Engineer: The target is a Glu S.griseus protease inhibitor-like protein from Mesangiospermae, possibly one domain of it: MACPGKDAWPELVGENGQTAKETIERENPLVTANVALVGSPGTTDFRCDRVRVFVDRDNSVVQVPVIG

The starting antibody Fv, numbered sequentially along each chain, is: VH: QVQLVESGGGVVRPGRSLRLSCAASGFTIRDNIMNWVRQAPGKGLEWVAYITRGRGKKYYRDSVKGRFTISRDDSKNTLYLQMNSLRTEDTAVYYCARQFYGSYSYSGYSIGLDVWGLGTTVTVSS VL: DIVMTQSPLSLSVTPGEPASISCRSSQSLSLGNGHNFLDWYLQKPGHSPQLLIYLASNRFSGVPDRFSGSGSGTEYTLKISRVEAEDVGVYYCMQFVIIYVTFGQGTKLEIK

The predicted pose of the binder on its target:
């Protein structure tokens, strides 16, 4: 899958979820980053305009955010 | 030019404390994810802790949580590991390492522990 | 936690011959976008570790092209096309797809 722009943010693991969202949307203006608790139900589809940011209860990013 | 130098290791009895230091030069520690990684004698590498960029959220392996504290002093460009309630299983060489990322390798990102110190030895024994 | 399992744990190679080291993870290091969040490191005798390969297949700056990485999902391989004496040491894979970093147990490479 070839999505335009930056498509992964490994450097954001451990960051605050809102900080991660702001960084992602600034670095790739073609995506919307959505913060959700890890383990939350979600769709299995793939989208080039979406980044899912999974956080724990302390609002810490627990997994590399990626387009998808 | 980029360098990490650890210090503060030594021989101590169980239950005692040590503070490790890691002086960084050639880059700004605040702008990088910084790690402590240890290696017990004759054993493999074991991640201990890291501190994120900027505000510096801190993460620990379970076996050291509550006993060890990672911190940094941005004005001295130095990373620390405060080790309390030391146990014999904490005996190891302790490395600090920079986690590389981002625009440095702008195919979108790059990640890895690209700069390591020489290590400082901690021995916990009766 | 993601468990990283390396194979073999020890390898003895005649200079000039190839070597291959495997790393298996207990869960996928791919997140569905084609990237694999796995590194390879070499620790030469008496030295600190050094980064060789990042994101499964990219050589770090200054790493000779006889080193290559491949794999996806839960299975990864480091290959050395022609082993040289300076390649002696312990090789580690490492995952960083989740917040808690883990290393494989290491593979010792020796010259026969």

Analyst: All structures and outcomes here are computed predictions, untested by experiment.

Engineer: Does the first step, light p.Phe37Leu, leave the target bound more firmly than the starting design does?

Analyst: No, less firmly, by prediction. Light Phe37 in CDR-L1 rests against target Ala8, Pro10, Val64 and Val66. The variant has no reliable pose, so I can only infer that leucine covers this nonpolar patch less well than a flat ring.

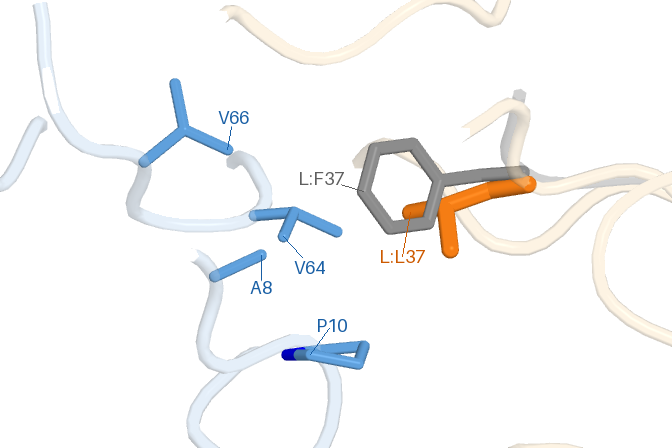
Light p.Phe37Leu is overlaid on the earlier pose, with the old side chain gray, the new one orange and target Ala8, Pro10, Val64 and Val66 blue. In every panel, a dashed line is a polar contact in that particular model; the text counts only contacts that most of the models share.

Engineer: True or false: heavy p.Arg53Tyr binds less tightly than the current lead, still the starting design.

Analyst: True, it is predicted to bind less tightly. Heavy Arg53 in CDR-H2 grazes target Glu11, Leu12 and Glu15. Tyrosine cannot be placed with confidence, but losing a positive charge near those glutamates may be the cost.

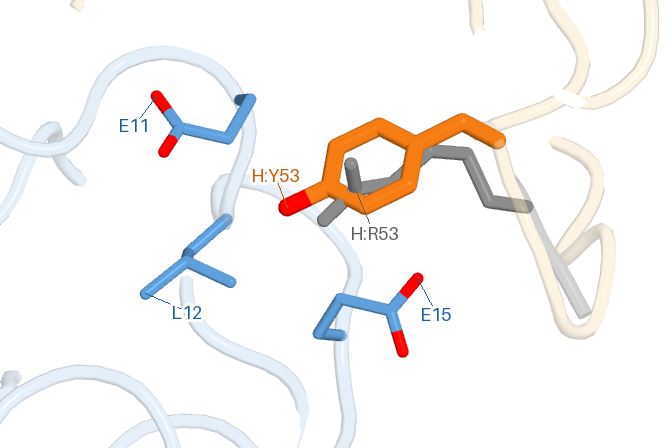
Heavy p.Arg53Tyr is shown with target Glu11, Leu12 and Glu15.

Engineer: I'm deciding whether to order heavy p.Lys57Arg. Does it bind better or worse than the current lead?

Analyst: Better; predicted binding improves, and it becomes the current lead. In CDR-H2, lysine hydrogen-bonds to target Ser60. Arginine keeps that bond, adds bonds to the backbone of target Gly14 and Asp58, and leans on Glu15. Its broad guanidinium group probably bridges acceptors that lysine cannot span, outweighing lost packing of heavy Tyr59 on target Ser60 and heavy Tyr109 on target Lys6.

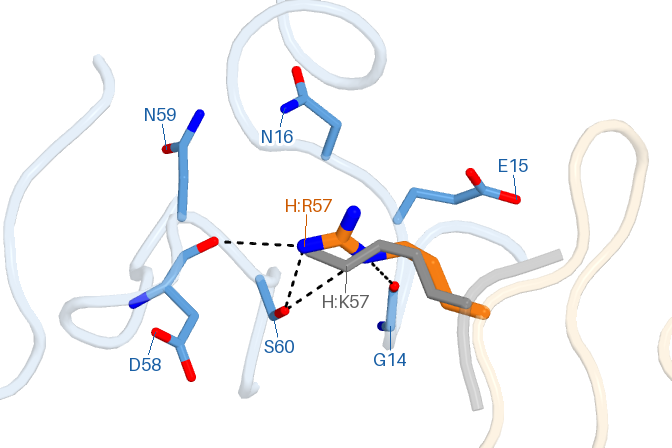
Heavy p.Lys57Arg is shown with target Gly14, Glu15, Asp58 and Ser60.

Engineer: Where does light p.Phe37Tyr land relative to the current lead?

Analyst: Below it, in the predictions. Phenylalanine here contacts target Pro10, Val64 and Val66, whereas tyrosine keeps only Val64. Light His35 also loses its hydrogen bond to target Asp7. The added hydroxyl seems to suit this nonpolar patch poorly and may unsettle the loop.

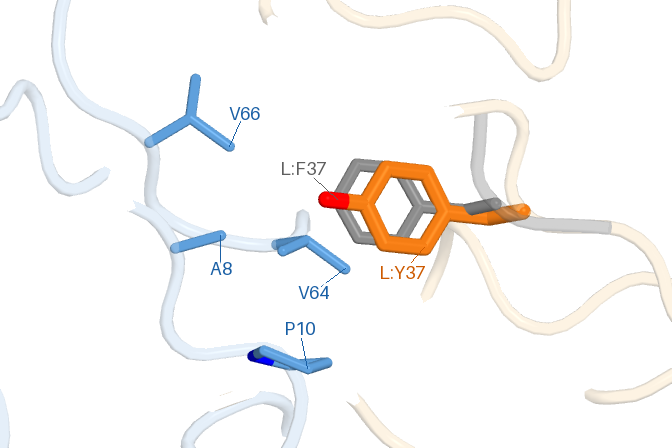
Light p.Phe37Tyr is shown with target Ala8, Pro10, Val64 and Val66.

Engineer: What is the expected affinity change for heavy p.Ile33Val with heavy p.Arg53Trp?

Analyst: A large predicted decrease. Heavy Ile33 in CDR-H1 and heavy Arg53 both lie against target Glu11, and the variant has no dependable pose. Replacing a positive charge with a ring may hurt again, but the shorter valine could share the blame.

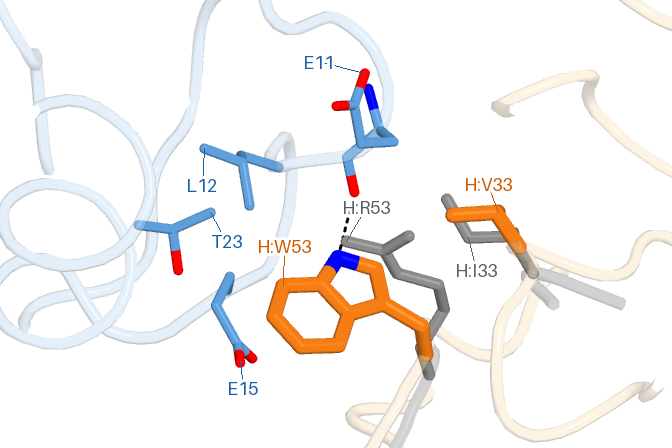
Heavy p.Arg53Trp and p.Ile33Val are shown with target Glu11, Leu12, Glu15 and Thr23.

Engineer: Verdict on heavy p.Tyr101Gly with light p.Gly32Ser?

Analyst: Detrimental, as modelled. Glycine removes the CDR-H3 ring that covers target Pro10 and Glu11. In CDR-L1, serine bonds to the backbone of target Ile67, which light Gly32 only brushes. Either the lost packing or the light loop's reduced flexibility could be responsible.

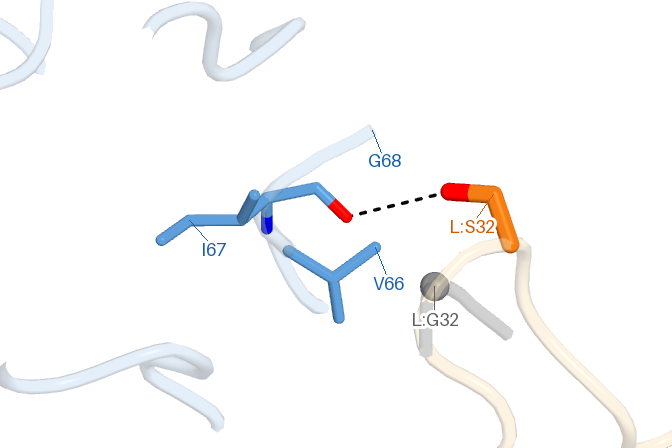
Light p.Gly32Ser is shown with target Val66, Ile67 and Gly68.

Engineer: I'm curious whether heavy p.Tyr101Gly with heavy p.Tyr106Ala holds the target more firmly than the current lead.

Analyst: No, about as firmly in the predictions, so neither is kept. Both CDR-H3 positions disengage: heavy 101 leaves target Pro10 and Glu11, and heavy 106 loses its backbone bond with target Lys6. Light Asn33 gains a bond to the backbone of target Asp7, but it does so in the previous step too, so the contacts don't explain the tolerance.

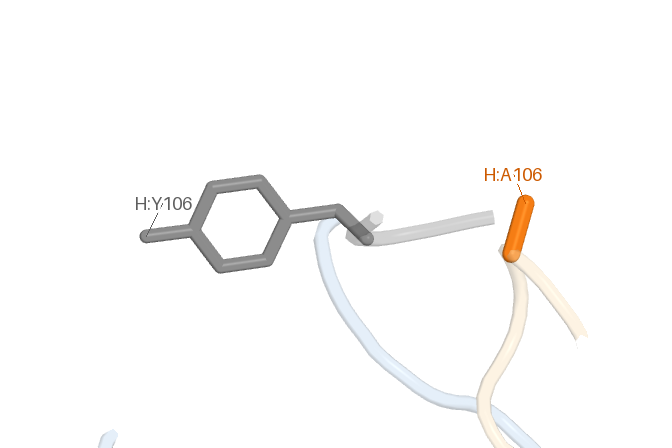
Heavy p.Tyr106Ala is shown with the old binder overlaid on the new pose and no target residue near enough to draw.

Engineer: True or false: heavy p.Ile33Arg with heavy p.Tyr109Ser binds less tightly than the current lead.

Analyst: False; predicted binding is tighter, and both substitutions carry forward. Heavy 33 trades packing against target Glu11 for a hydrogen bond to the backbone of target Val13. In CDR-H3, serine only skims target Ala8 and Pro10, where tyrosine packs. A long hydrogen-bond donor plausibly suits the exposed backbone, though this step cannot divide the credit.

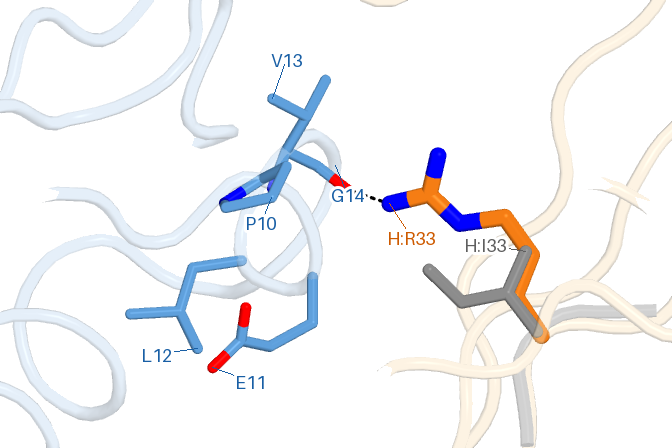
Heavy p.Ile33Arg is shown with target Pro10 through Gly14.

Engineer: Before I order heavy p.Tyr106Ala with heavy p.Ser107Gln, does it bind better or worse than the current lead?

Analyst: Neither; expected binding is about the same, and the lead stays. Alanine gives up faint contacts near the target's N-terminus. Heavy Ser107 has a backbone bond with target Asp7, while glutamine merely grazes target Lys6 and Asp7. This stretch of CDR-H3 appears to contribute little.

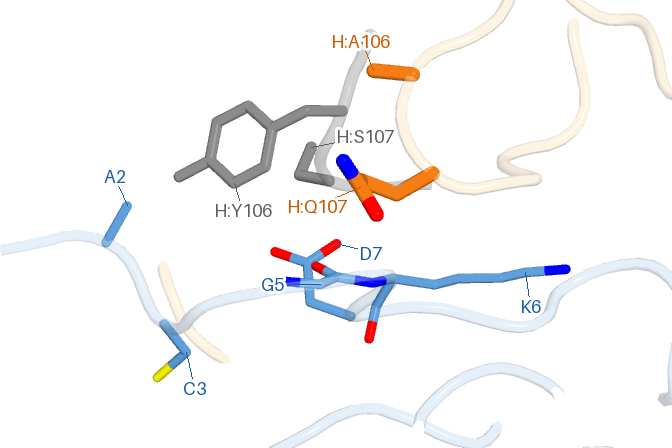
Heavy p.Ser107Gln and p.Tyr106Ala are shown with target Ala2, Cys3, Gly5, Lys6 and Asp7.

Engineer: Where does heavy p.Ile29Val land against the current lead?

Analyst: On par, by prediction, and it is not kept. Neither residue at this CDR-H1 position makes lasting contact with the target, so trimming a methyl group probably leaves the interface alone.

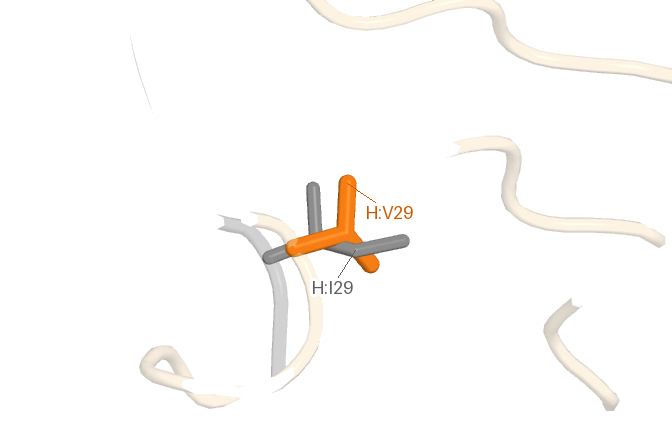
Heavy p.Ile29Val is shown with no target residue near enough to draw.

Engineer: What affinity change is expected from heavy p.Tyr59Ser with heavy p.Gly108Arg?

Analyst: A large computed decrease. Heavy Tyr59 in CDR-H2 lies against target Gly14 and hydrogen-bonds to its backbone and to target Ser60. Serine keeps none of this. In CDR-H3, arginine presses a positive charge against target Lys6, which glycine hardly meets. Lost reach and charge repulsion may both contribute.

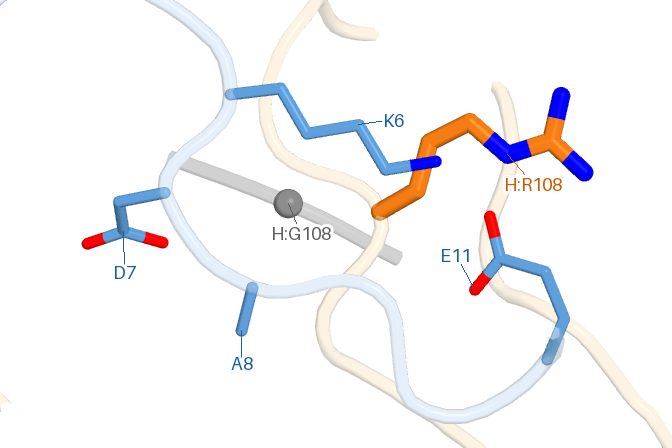
Heavy p.Gly108Arg is shown with target Lys6, Asp7, Ala8 and Glu11.

Engineer: Verdict on light p.His35Tyr with light p.Ile99Leu?

Analyst: Neutral, as modelled, so the current lead stands. In CDR-L1, tyrosine reproduces histidine's hydrogen bond to target Asp7 and its packing against Asp7 and Ala8. In CDR-L3, leucine loses touch with target Gly14 and Val61 but keeps Val13 and Val62, including the backbone bond with Val62. Both seem to preserve the chemistry that matters.

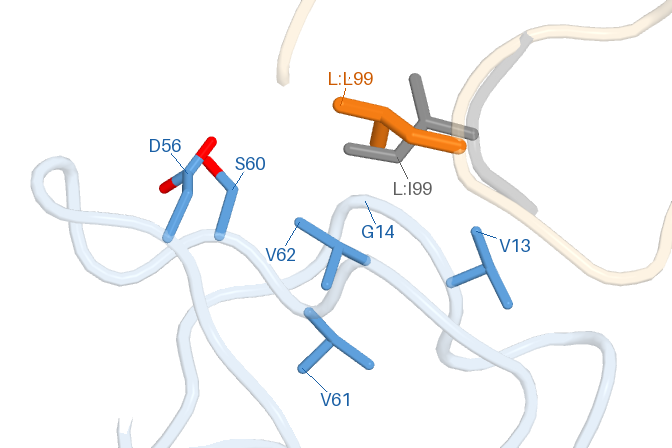
Light p.Ile99Leu is shown with target Val13, Gly14, Val61 and Val62.

Engineer: Does heavy p.Tyr59Pro leave the target bound more firmly than the current lead does?

Analyst: No, the prediction is less firmly. Proline loses tyrosine's bonds to target Gly14 and Ser60, and a new bond from heavy Thr52 to target Glu15 apparently cannot compensate. Like serine, proline probably lacks the reach, and it may also distort the backbone.

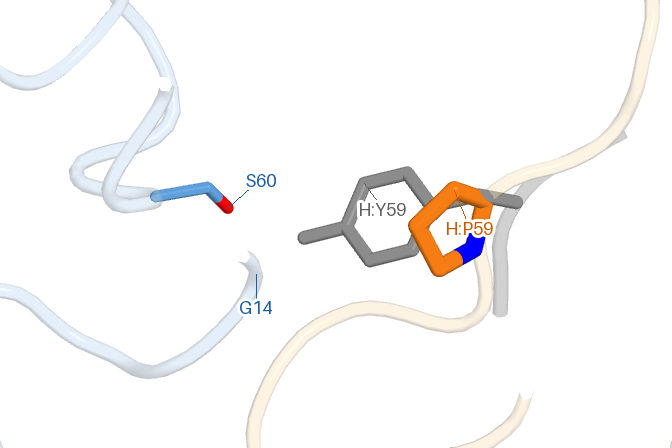
Heavy p.Tyr59Pro is shown with target Gly14 and Ser60.

Engineer: True or false: heavy p.Arg33Ala binds less tightly than the current lead.

Analyst: True, predicted binding is far weaker. Arginine's bond to the backbone of target Val13 disappears, and alanine makes no stable contact. Heavy Tyr50 bonds to that backbone instead, without rescuing the result. This step isolates the arginine, whose reach, and perhaps its charge near target Glu11, seems important.

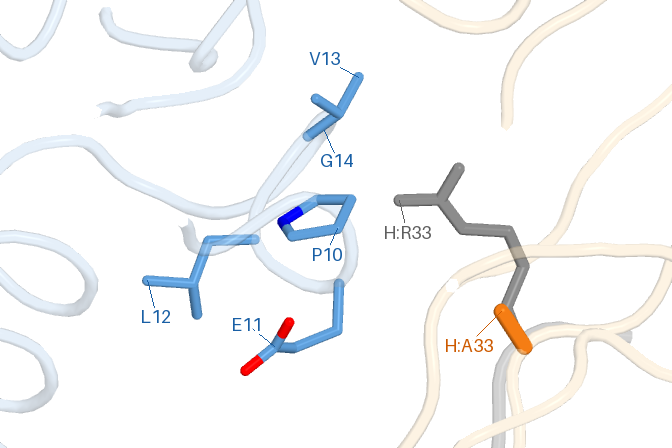
Heavy p.Arg33Ala is shown with target Pro10 through Gly14.

Engineer: I'm considering ordering heavy p.Arg33Val with heavy p.Ser110Leu. Better or worse than the current lead?

Analyst: Worse; predicted binding drops sharply. Valine loses the bond to target Val13 and only brushes Glu11, while heavy Arg57 loses its bond to target Asp58. In CDR-H3, leucine reaches target Pro10, where serine has no lasting contact. Given the alanine result, losing arginine is the likelier cause.

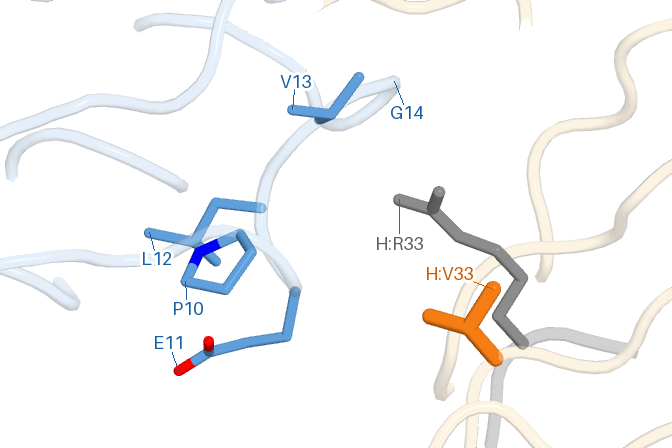
Heavy p.Arg33Val is shown with target Pro10 through Gly14.

Engineer: Where does light p.His35Tyr with light p.Ile99Pro land relative to the current lead?

Analyst: Far below it in the predictions, with no trustworthy pose. The same tyrosine is tolerated alongside leucine, which points to proline. Light Ile99 packs among target Val13, Gly14, Val61 and Val62 and pairs with the backbone of Val62. Proline is rigid and lacks an amide hydrogen, so it plausibly breaks that pairing.

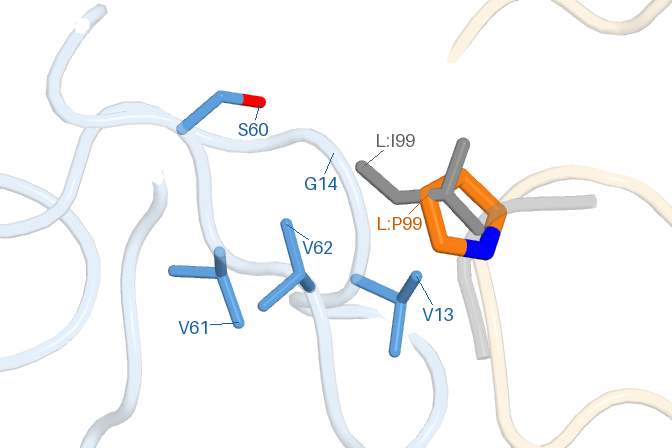
Light p.Ile99Pro is shown with target Val13, Gly14, Val61 and Val62.

Engineer: What is the expected affinity change for heavy p.Tyr101Phe?

Analyst: A predicted increase, making this the current lead. Phenylalanine covers target Pro10 and Glu11 just as tyrosine does, and heavy Tyr104 gains packing against target Lys6. Dropping the hydroxyl may spare the cost of burying a polar group, though the contacts don't establish that.

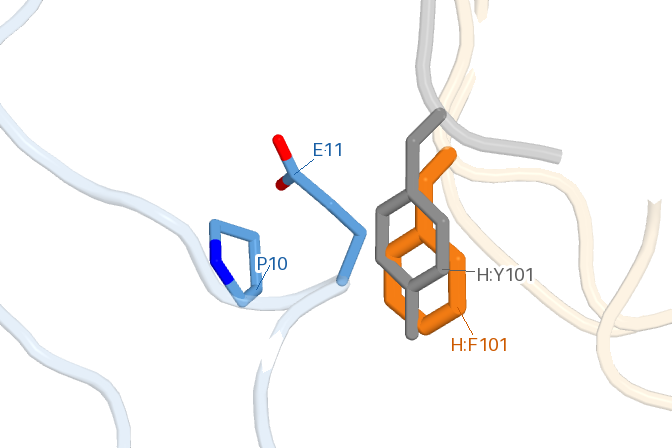
Heavy p.Tyr101Phe is shown with target Pro10 and Glu11.

Engineer: Verdict on heavy p.Phe101Asp?

Analyst: Detrimental, by prediction. Aspartate loses the ring's contacts with target Pro10 and Glu11, and heavy Arg53 also leaves that glutamate. Since glycine is tolerated here in one pairing, the cost may include repulsion from target Glu11 as well as lost packing.

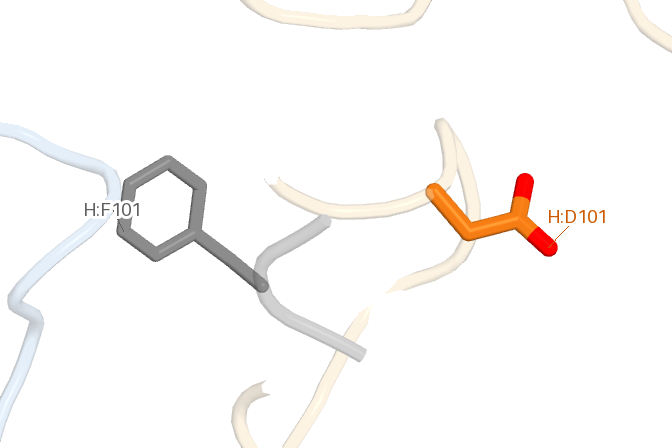
Heavy p.Phe101Asp is shown with the old binder overlaid on the new pose and no target residue near enough to draw.

Engineer: Which design comes out best overall?

Analyst: The one carrying heavy p.Ile33Arg, p.Lys57Arg, p.Tyr101Phe and p.Tyr109Ser, with the light chain unchanged. It is predicted to bind far better than the start, with a confidently modelled interface.

Its sequence is: VH: QVQLVESGGGVVRPGRSLRLSCAASGFTIRDNRMNWVRQAPGKGLEWVAYITRGRGRKYYRDSVKGRFTISRDDSKNTLYLQMNSLRTEDTAVYYCARQFFGSYSYSGSSIGLDVWGLGTTVTVSS VL: DIVMTQSPLSLSVTPGEPASISCRSSQSLSLGNGHNFLDWYLQKPGHSPQLLIYLASNRFSGVPDRFSGSGSGTEYTLKISRVEAEDVGVYYCMQFVIIYVTFGQGTKLEIK

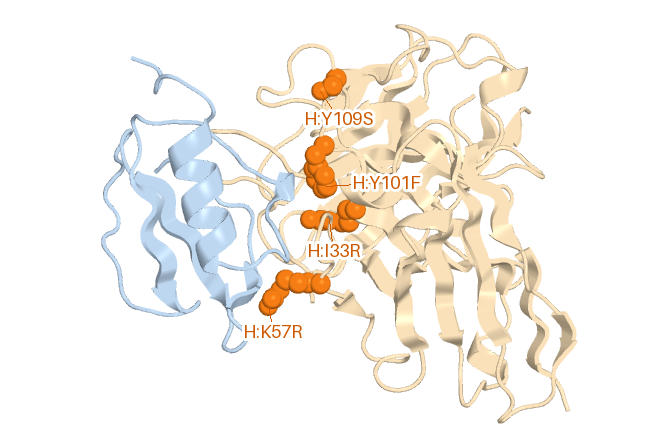
The final complex is shown with the target pale blue, the binder pale orange and side chains that differ from the start as orange spheres.

Engineer: What does this target want from a binder?

Analyst: The predictions favor long hydrogen-bond donors around target Val13, Gly14, Asp58 and Ser60: arginine at heavy 33 and 57, and tyrosine at heavy 59. They favor phenylalanine at heavy 101 and light 37, both against target Pro10, and arginine at heavy 53 beside target Glu11. Light Val97 and Ile99 pair with the backbone of target Val64 and Val62, respectively. Leucine at light 99 is tolerated together with tyrosine at light 35, which preserves the bond to target Asp7.

They disfavor small side chains at heavy 33, aromatic rings at heavy 53, leucine or tyrosine at light 37, aspartate at heavy 101, and proline at heavy 59 or, probably, light 99. Positive charge beside target Lys6 is also suspect, though that evidence comes only from a paired substitution.